Side-chain swaps in a nanobody against lactoylglutathione lyase

The target is a bacterial lactoylglutathione lyase.

Target sequence: MRLAFTHIALHVADLDRSIQFYEDYCGLETVHLRDEPQGANVAWLAEPGKGDQFVVVLIDKGAPQPQPDGDFSHLGFALESKQAVDDVAARGGDLLAWPPRQAPYPVGYYCALKDPDGRFVEFSYGQPLGPGAELAESTGD

Starting nanobody, numbered sequentially along its chain: QVQLQESGGGLVQAGGSLRLSCAASGSIGSFGAVTWYRQAPGKQREWVATMYEDGDVHYASSVEGRFTLSRDNAKNTVYLQMNSLKPEDTAVYYCNLQGPFKSYWGQGTQVTVSS

Co-folded model of the target and the binder:
Amino acid sequence: MRLAFTHIALHVADLDRSIQFYEDYCGLETVHLRDEPQGANVAWLAEPGKGDQFVVVLIDKGAPQPQPDGDFSHLGFALESKQAVDDVAARGGDLLAWPPRQAPYPVGYYCALKDPDGRFVEFSYGQPLGPGAELAESTGD
Amino acid sequence: QVQLQESGGGLVQAGGSLRLSCAASGSIGSFGAVTWYRQAPGKQREWVATMYEDGDVHYASSVEGRFTLSRDNAKNTVYLQMNSLKPEDTAVYYCNLQGPFKSYWGQGTQVTVSS
Repeated sequence: MRLAFTHIALHVADLDRSIQFYEDYCGLETVHLRDEPQGANVAWLAEPGKGDQFVVVLIDKGAPQPQPDGDFSHLGFALESKQAVDDVAARGGDLLAWPPRQAPYPVGYYCALKDPDGRFVEFSYGQPLGPGAELAESTGD
Repeated sequence: QVQLQESGGGLVQAGGSLRLSCAASGSIGSFGAVTWYRQAPGKQREWVATMYEDGDVHYASSVEGRFTLSRDNAKNTVYLQMNSLKPEDTAVYYCNLQGPFKSYWGQGTQVTVSS
């Protein structure tokens, strides 16, 4: 039997704000939008052209708990350069939670923003594991 | 309770230099990161530069090569040396010290760069 890792689903307080965040910062696009008469609105987001590989599902079903201090749970996205990481940090404004940092294997060069619900979203260069590992170059550890 | 005080702001002509200081009431060596941010009127706060406790220092591309972050642990003070200043550097500059569970902010110091 073959399994595949297909999605992560997140509750969000404001679906339009969350779609905007993940499109603007994470480069995702909405591949399906569902309006339920007696349920939550739901958006399915994917990397362009990769809707059959992995998706992030946003569910408008009340306000989730903010990320507490000391809880580093997060999503991760790979970028193509250290410059791209620095650019996210610079334009992130008040969302910037973790300024750019070089860390040892397997983390690489990274920063993090908070999404509209306070969830950490990491942006990294040089992580050799996971989707996008082919973008990695040797980092100066 | 940590108290932060920024100073060294002011009015300067383009091409000039300023050195901002951030004085802390406690030891700055006990913090994991020191960051400068800036905020121009009507804009979001912008990350400028961060120095980590291990000496890892990074700058936003808009300031790299012109700004230098440093610290003096004996004086519990962090410095931002700003050279070759441009009108687009005009902003209130904020110092941030990041501890393990919370961070601390100063009240800001105004930098105005005239053409």

Every structure and every verdict on binding here comes from a computed model of the interface, not from measurement.

1. What does T35S+T50Y+D54N+Y59V do to the starting design, our baseline? Prediction: the variant ranks far worse. In the baseline, binder Thr50 in CDR2 rests against target Pro99, while the other three residues only graze the target. A tyrosine may be too bulky for that spot, but the variant has no reliable pose, and no single swap can be blamed.

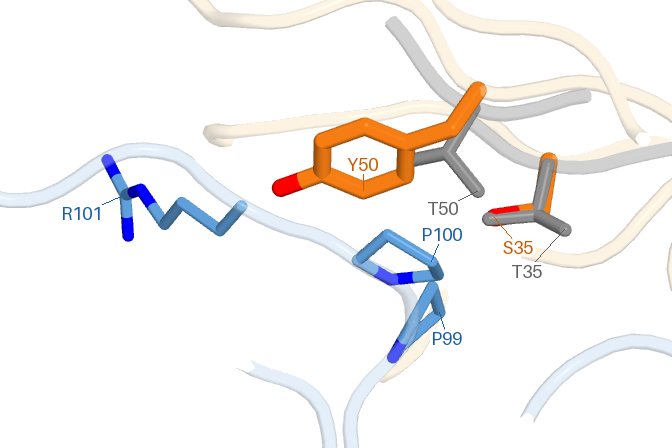
T50Y and T35S are overlaid on the baseline's pose near target Pro99, Pro100 and Arg101, with old side chains gray, new ones orange and target residues blue. Dashes in these pictures mark polar contacts in a single prediction; a bond that most other predictions lack is treated as absent in the text.

2. How does G29T+A33Y+H58Y fare? Prediction: it is a far poorer predicted binder. The two CDR1 positions have no lasting contact to lose, whereas binder His58 in CDR2 lies against target Pro100 and Tyr109 and hydrogen-bonds to the latter. The variant cannot be placed with confidence, so the cause stays open.

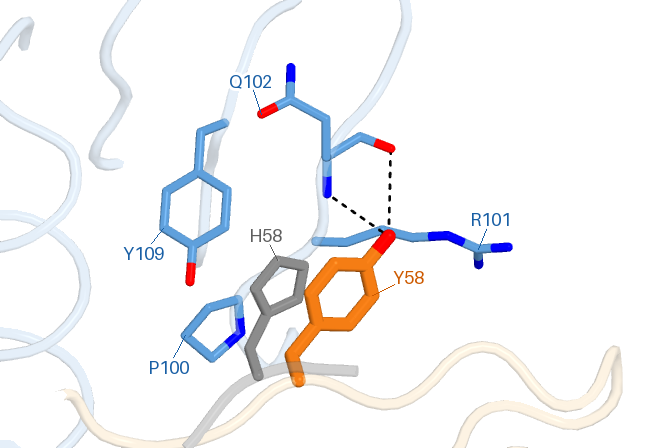
H58Y is shown with target Pro100, Arg101, Gln102 and Tyr109.

3. What about G32I+Y52W+D56S+F101G, spread over all three CDRs? Prediction: a much weaker binder is expected. In the baseline, binder Tyr52 hydrogen-bonds to the backbone of target Pro99 and leans on target Arg101, and binder Asp56 bonds to the backbone of target Gln102. The other two positions make no steady contact. Disturbing those CDR2 bonds is a plausible cause, though no dependable pose emerges to confirm it.

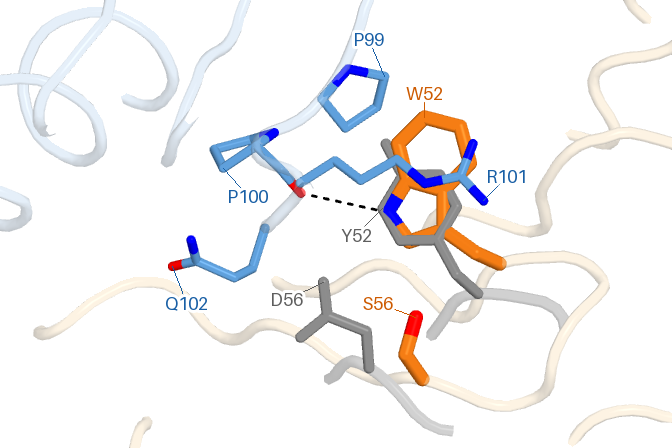
Y52W and D56S appear beside target Pro99, Pro100, Arg101 and Gln102.

4. Where does Y52W+D56N+F101W land? Prediction: it ranks far worse, with no settled pose. Asparagine keeps roughly the shape of binder Asp56 but drops its charge, and tryptophan replaces the phenol of binder Tyr52 with a larger ring system lacking the hydroxyl. Either could upset a bond to the target backbone.

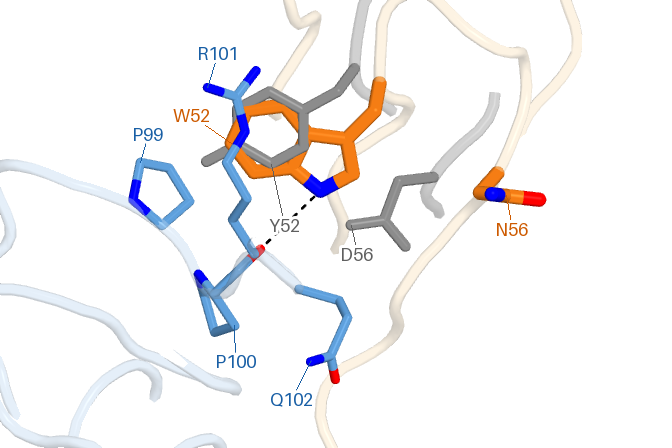
Y52W and D56N are drawn with target Pro99, Pro100, Arg101 and Gln102.

5. What follows from Y52L+D54W+D56P, all in CDR2? Prediction: the variant is expected to be a far weaker binder. Leucine and proline side chains cannot form the hydrogen bonds of binder Tyr52 and Asp56, and tryptophan adds bulk where binder Asp54 brushes target Arg101. These explanations are inferences, since the variant's placement is uncertain.

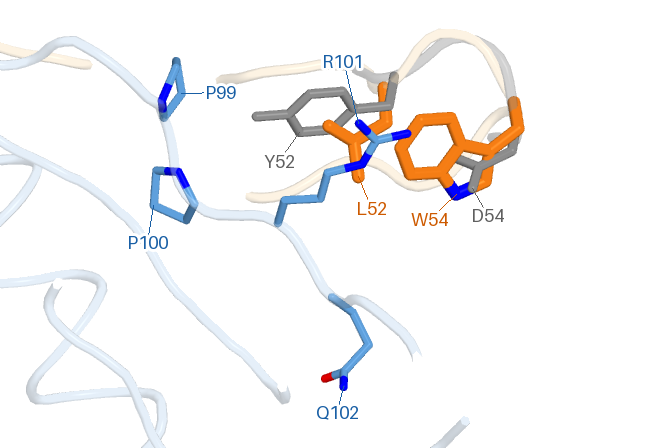
D54W and Y52L are overlaid on the baseline's pose near target Pro99, Pro100, Arg101 and Gln102.

6. How do the aromatic swaps Y52W+D56F+Y59F compare? Prediction: they give a much poorer predicted binder, without a trustworthy pose. Binder Tyr59 only skims target Asp86, so suspicion falls more on positions 52 and 56. Phenylalanine has no polar side-chain group to offer the backbone of target Gln102.

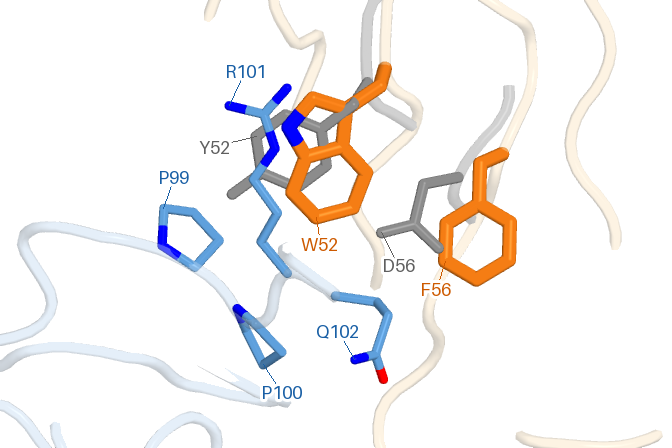
Y52W and D56F are overlaid on the baseline's pose beside target Pro99, Pro100, Arg101 and Gln102.

7. What happens with E53Q+D56L+F101W? Prediction: this ranks far worse, and the starting design remains the baseline. The binder gives up two negative charges, one close to target Arg101 and one on the residue bonded to target Gln102. No firm pose shows which swap matters, but keeping binder Tyr52 is evidently not enough.

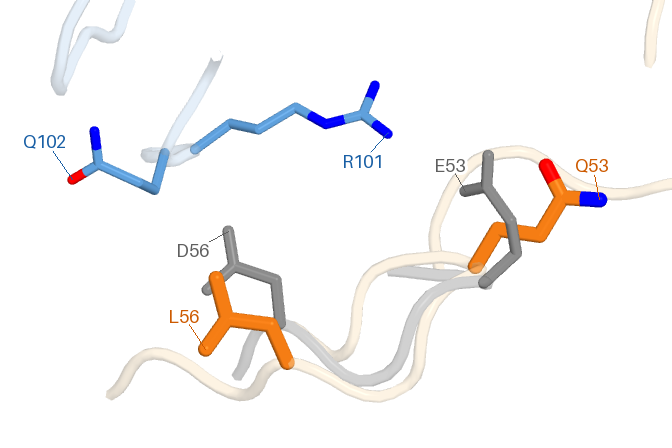
D56L and E53Q are overlaid on the baseline's pose near target Arg101 and Gln102.

8. What should we expect of H58Y+Q98K+S103E? Prediction: it is a better predicted binder and becomes the baseline. Binder Tyr58 still covers target Pro100 and Tyr109, now reaches Arg101, and hydrogen-bonds to the Gln102 backbone instead of to Tyr109. In CDR3, the new Lys98 bonds to the backbone of target Ala97 and lies against target Trp98, while Glu103 makes no steady contact. Binder Asp56 loses its bond to target Gln102, and binder Trp47 trades target Ala90 for Pro99. The longer reach of tyrosine and lysine may both contribute.

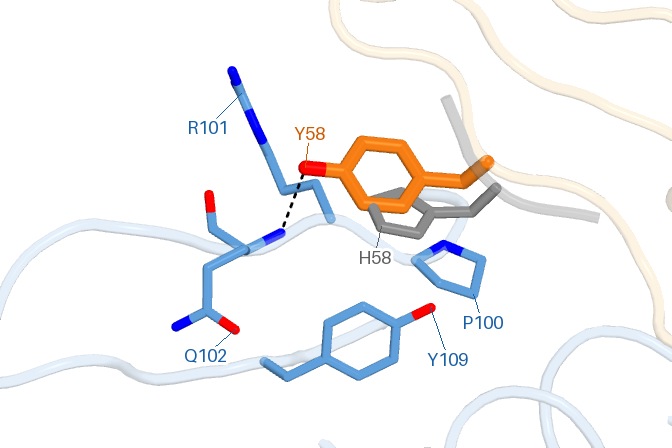
H58Y is shown among target Pro100, Arg101, Gln102 and Tyr109.

9. How does G32I+E53D+P100S+F101G change things? Prediction: the variant ranks better, and all four swaps carry forward. Binder Ile32 gives CDR1 a hydrophobic contact with target Trp98, and binder Asp53 forms a salt bridge with target Arg101 that the longer glutamate did not. CDR3 gives up a faint contact with target Phe72 and its packing against target Gly70. The gains plausibly outweigh those losses.

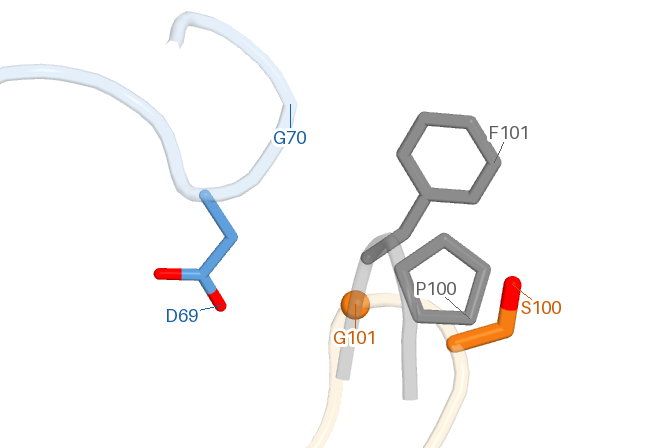
F101G and P100S are drawn with target Asp69 and Gly70.

10. Where does A33Y+V57T+G99T stand? Prediction: it is expected to be a stronger binder and takes over as the baseline. Binder Tyr33 in CDR1 hydrogen-bonds to the backbone of target Ala97 and sits against target Pro99, where alanine had no lasting contact. Meanwhile, binder Lys98 and Trp47 let go of those two residues, respectively. Neither threonine engages the target, so Tyr33 is the likeliest contributor. Both A33Y and H58Y were in variant 2, which suggests that its result reflects G29T or the different surrounding sequence.

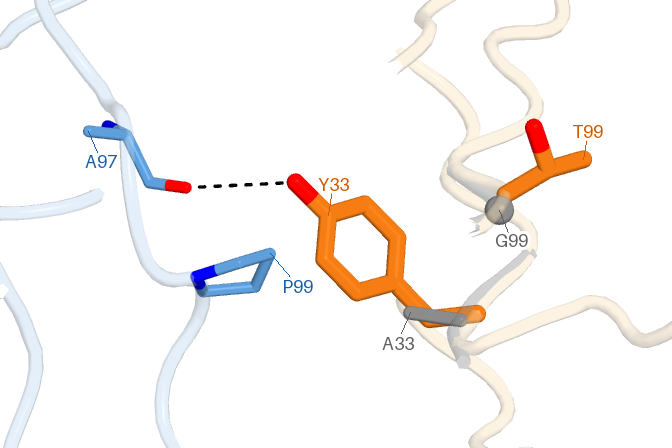
A33Y and G99T appear with target Ala97 and Pro99.

11. What comes of S30G+Y33D+V34M+Y52W? Prediction: it ranks far worse. Binder Asp33 loses the bond to target Ala97 and scarcely reaches Pro99. Binder Trp52 contacts target Pro99 and Arg101, but its backbone bond moves from target Pro99 to Pro100. Positions 30 and 34 stay out of the interface. Binder Asp53 gains a salt bridge to target Arg101 and binder Lys98 a bond to target Ala97, apparently without making up the difference.

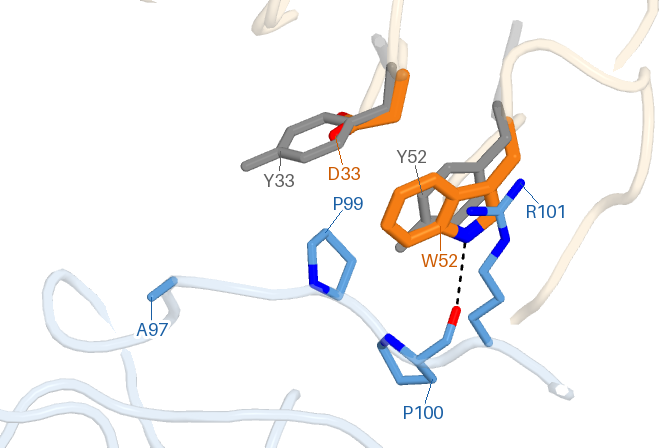
Y52W and Y33D are shown beside target Ala97, Pro99, Pro100 and Arg101.

12. And Y52Q+Y58W+Y59R? Prediction: this is a poorer predicted binder. Binder Gln52 leaves target Pro99 and Arg101 for Gln102. Binder Trp58 still touches target Gln102 and Tyr109 but loses Pro100, Arg101 and the backbone bond, while position 59 stays marginal. Elsewhere, binder Tyr37 parts from target Leu96, and binder Asp54 loses the baseline's salt bridge to target Arg101. New contacts, from binder Tyr33 to target Arg101 and from binder Gln44 to target Gly93 and Asp94, seem insufficient to compensate.

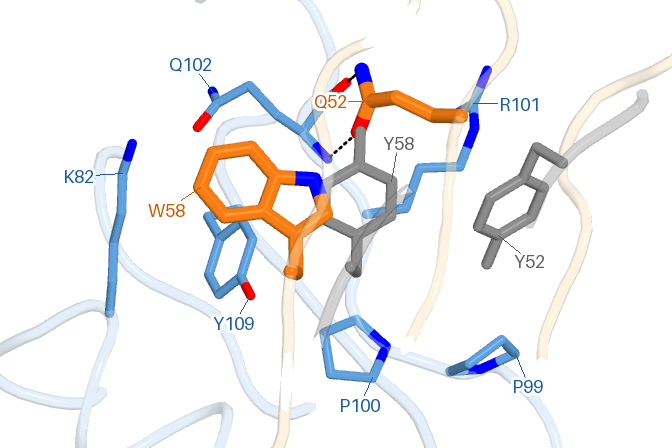
Y58W and Y52Q are drawn with target Lys82, Pro99, Pro100, Arg101, Gln102 and Tyr109.

13. How does S30G+F31V+Y52W+G101T compare? Prediction: a far weaker binder is expected. Of these binder positions, only 52 steadily touches the target, and tryptophan again bonds to the backbone of target Pro100 in place of Pro99. The larger ring probably fits less well, even with a salt bridge gained between binder Asp53 and target Arg101. The other swaps could also alter loop shape.

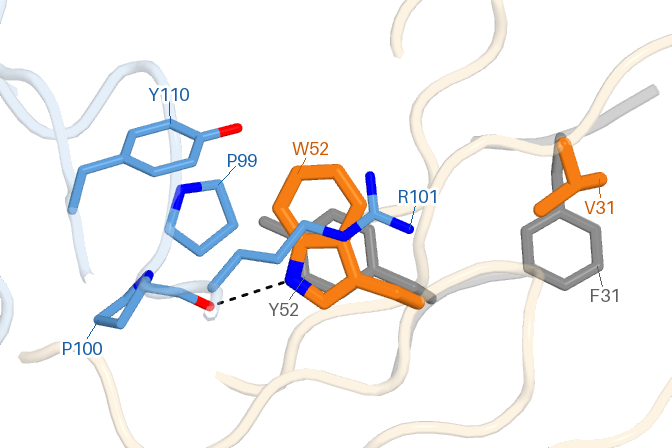
Y52W and F31V appear with target Pro99, Pro100, Arg101 and Tyr110.

14. What is the effect of T35S+Y52L+Y58L? Prediction: the variant ranks far worse and finds no reliable pose. Binder Thr35 only brushes target Pro99, but the leucines remove two aromatic rings and the hydroxyls available to the target backbone at Pro99 and Gln102. Hydrophobicity alone appears insufficient here.

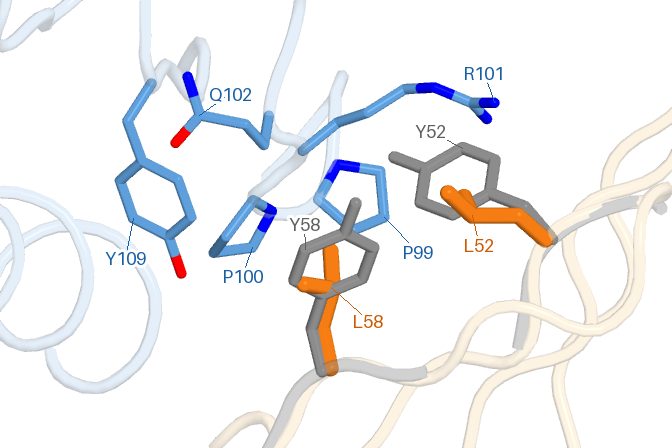
Y58L and Y52L are overlaid on the baseline's pose near target Pro99, Pro100, Arg101, Gln102 and Tyr109.

15. What does G29T+V34M+Y52W+S100L do? Prediction: it makes a much poorer predicted binder. Binder Trp52 shows the same shift of its bond to target Pro100, and the other three positions have no steady contact before or after. This adds to the case against tryptophan at 52, although that swap is never tested alone.

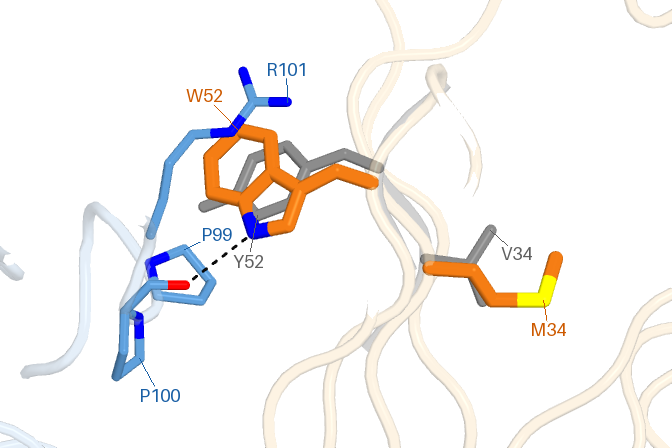
Y52W and V34M are shown with target Pro99, Pro100 and Arg101.

The best design overall is variant 10, which ranks far better than the start and has a confidently predicted interface. It carries G32I+A33Y+E53D+V57T+H58Y+Q98K+G99T+P100S+F101G+S103E.

Final sequence: QVQLQESGGGLVQAGGSLRLSCAASGSIGSFIYVTWYRQAPGKQREWVATMYDDGDTYYASSVEGRFTLSRDNAKNTVYLQMNSLKPEDTAVYYCNLKTSGKEYWGQGTQVTVSS

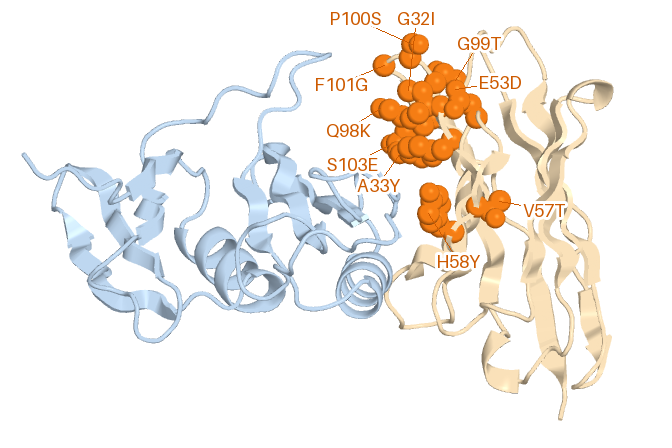
The whole final complex shows the target in pale blue and the binder in pale orange, with side chains that differ from the start as orange spheres.

What, then, does this target want from a binder? The predictions favor tyrosines at binder positions 33, 52 and 58. Each lies against the target's proline-containing loop and hydrogen-bonds to its backbone, at Ala97, Pro99 and Gln102 respectively. They also favor an acidic side chain near target Arg101, supplied by binder Asp54 in the final model. The framework, never varied, provides much of the rest: binder Trp47 covers target Asp86, Ala89, Ala90, Leu96 and Pro100, binder Arg45 pairs with target Asp94, and binder Ser61 bonds to target Gln83.

The predictions disfavor variants with tryptophan, leucine or glutamine at binder position 52, tryptophan or leucine at 58, or aspartate at 33. They also lean toward keeping binder Thr50 against target Pro99 and leaving binder Asp56 alone, though both were varied only in the starting design. Because the swaps always come in groups, each of these preferences remains an inference.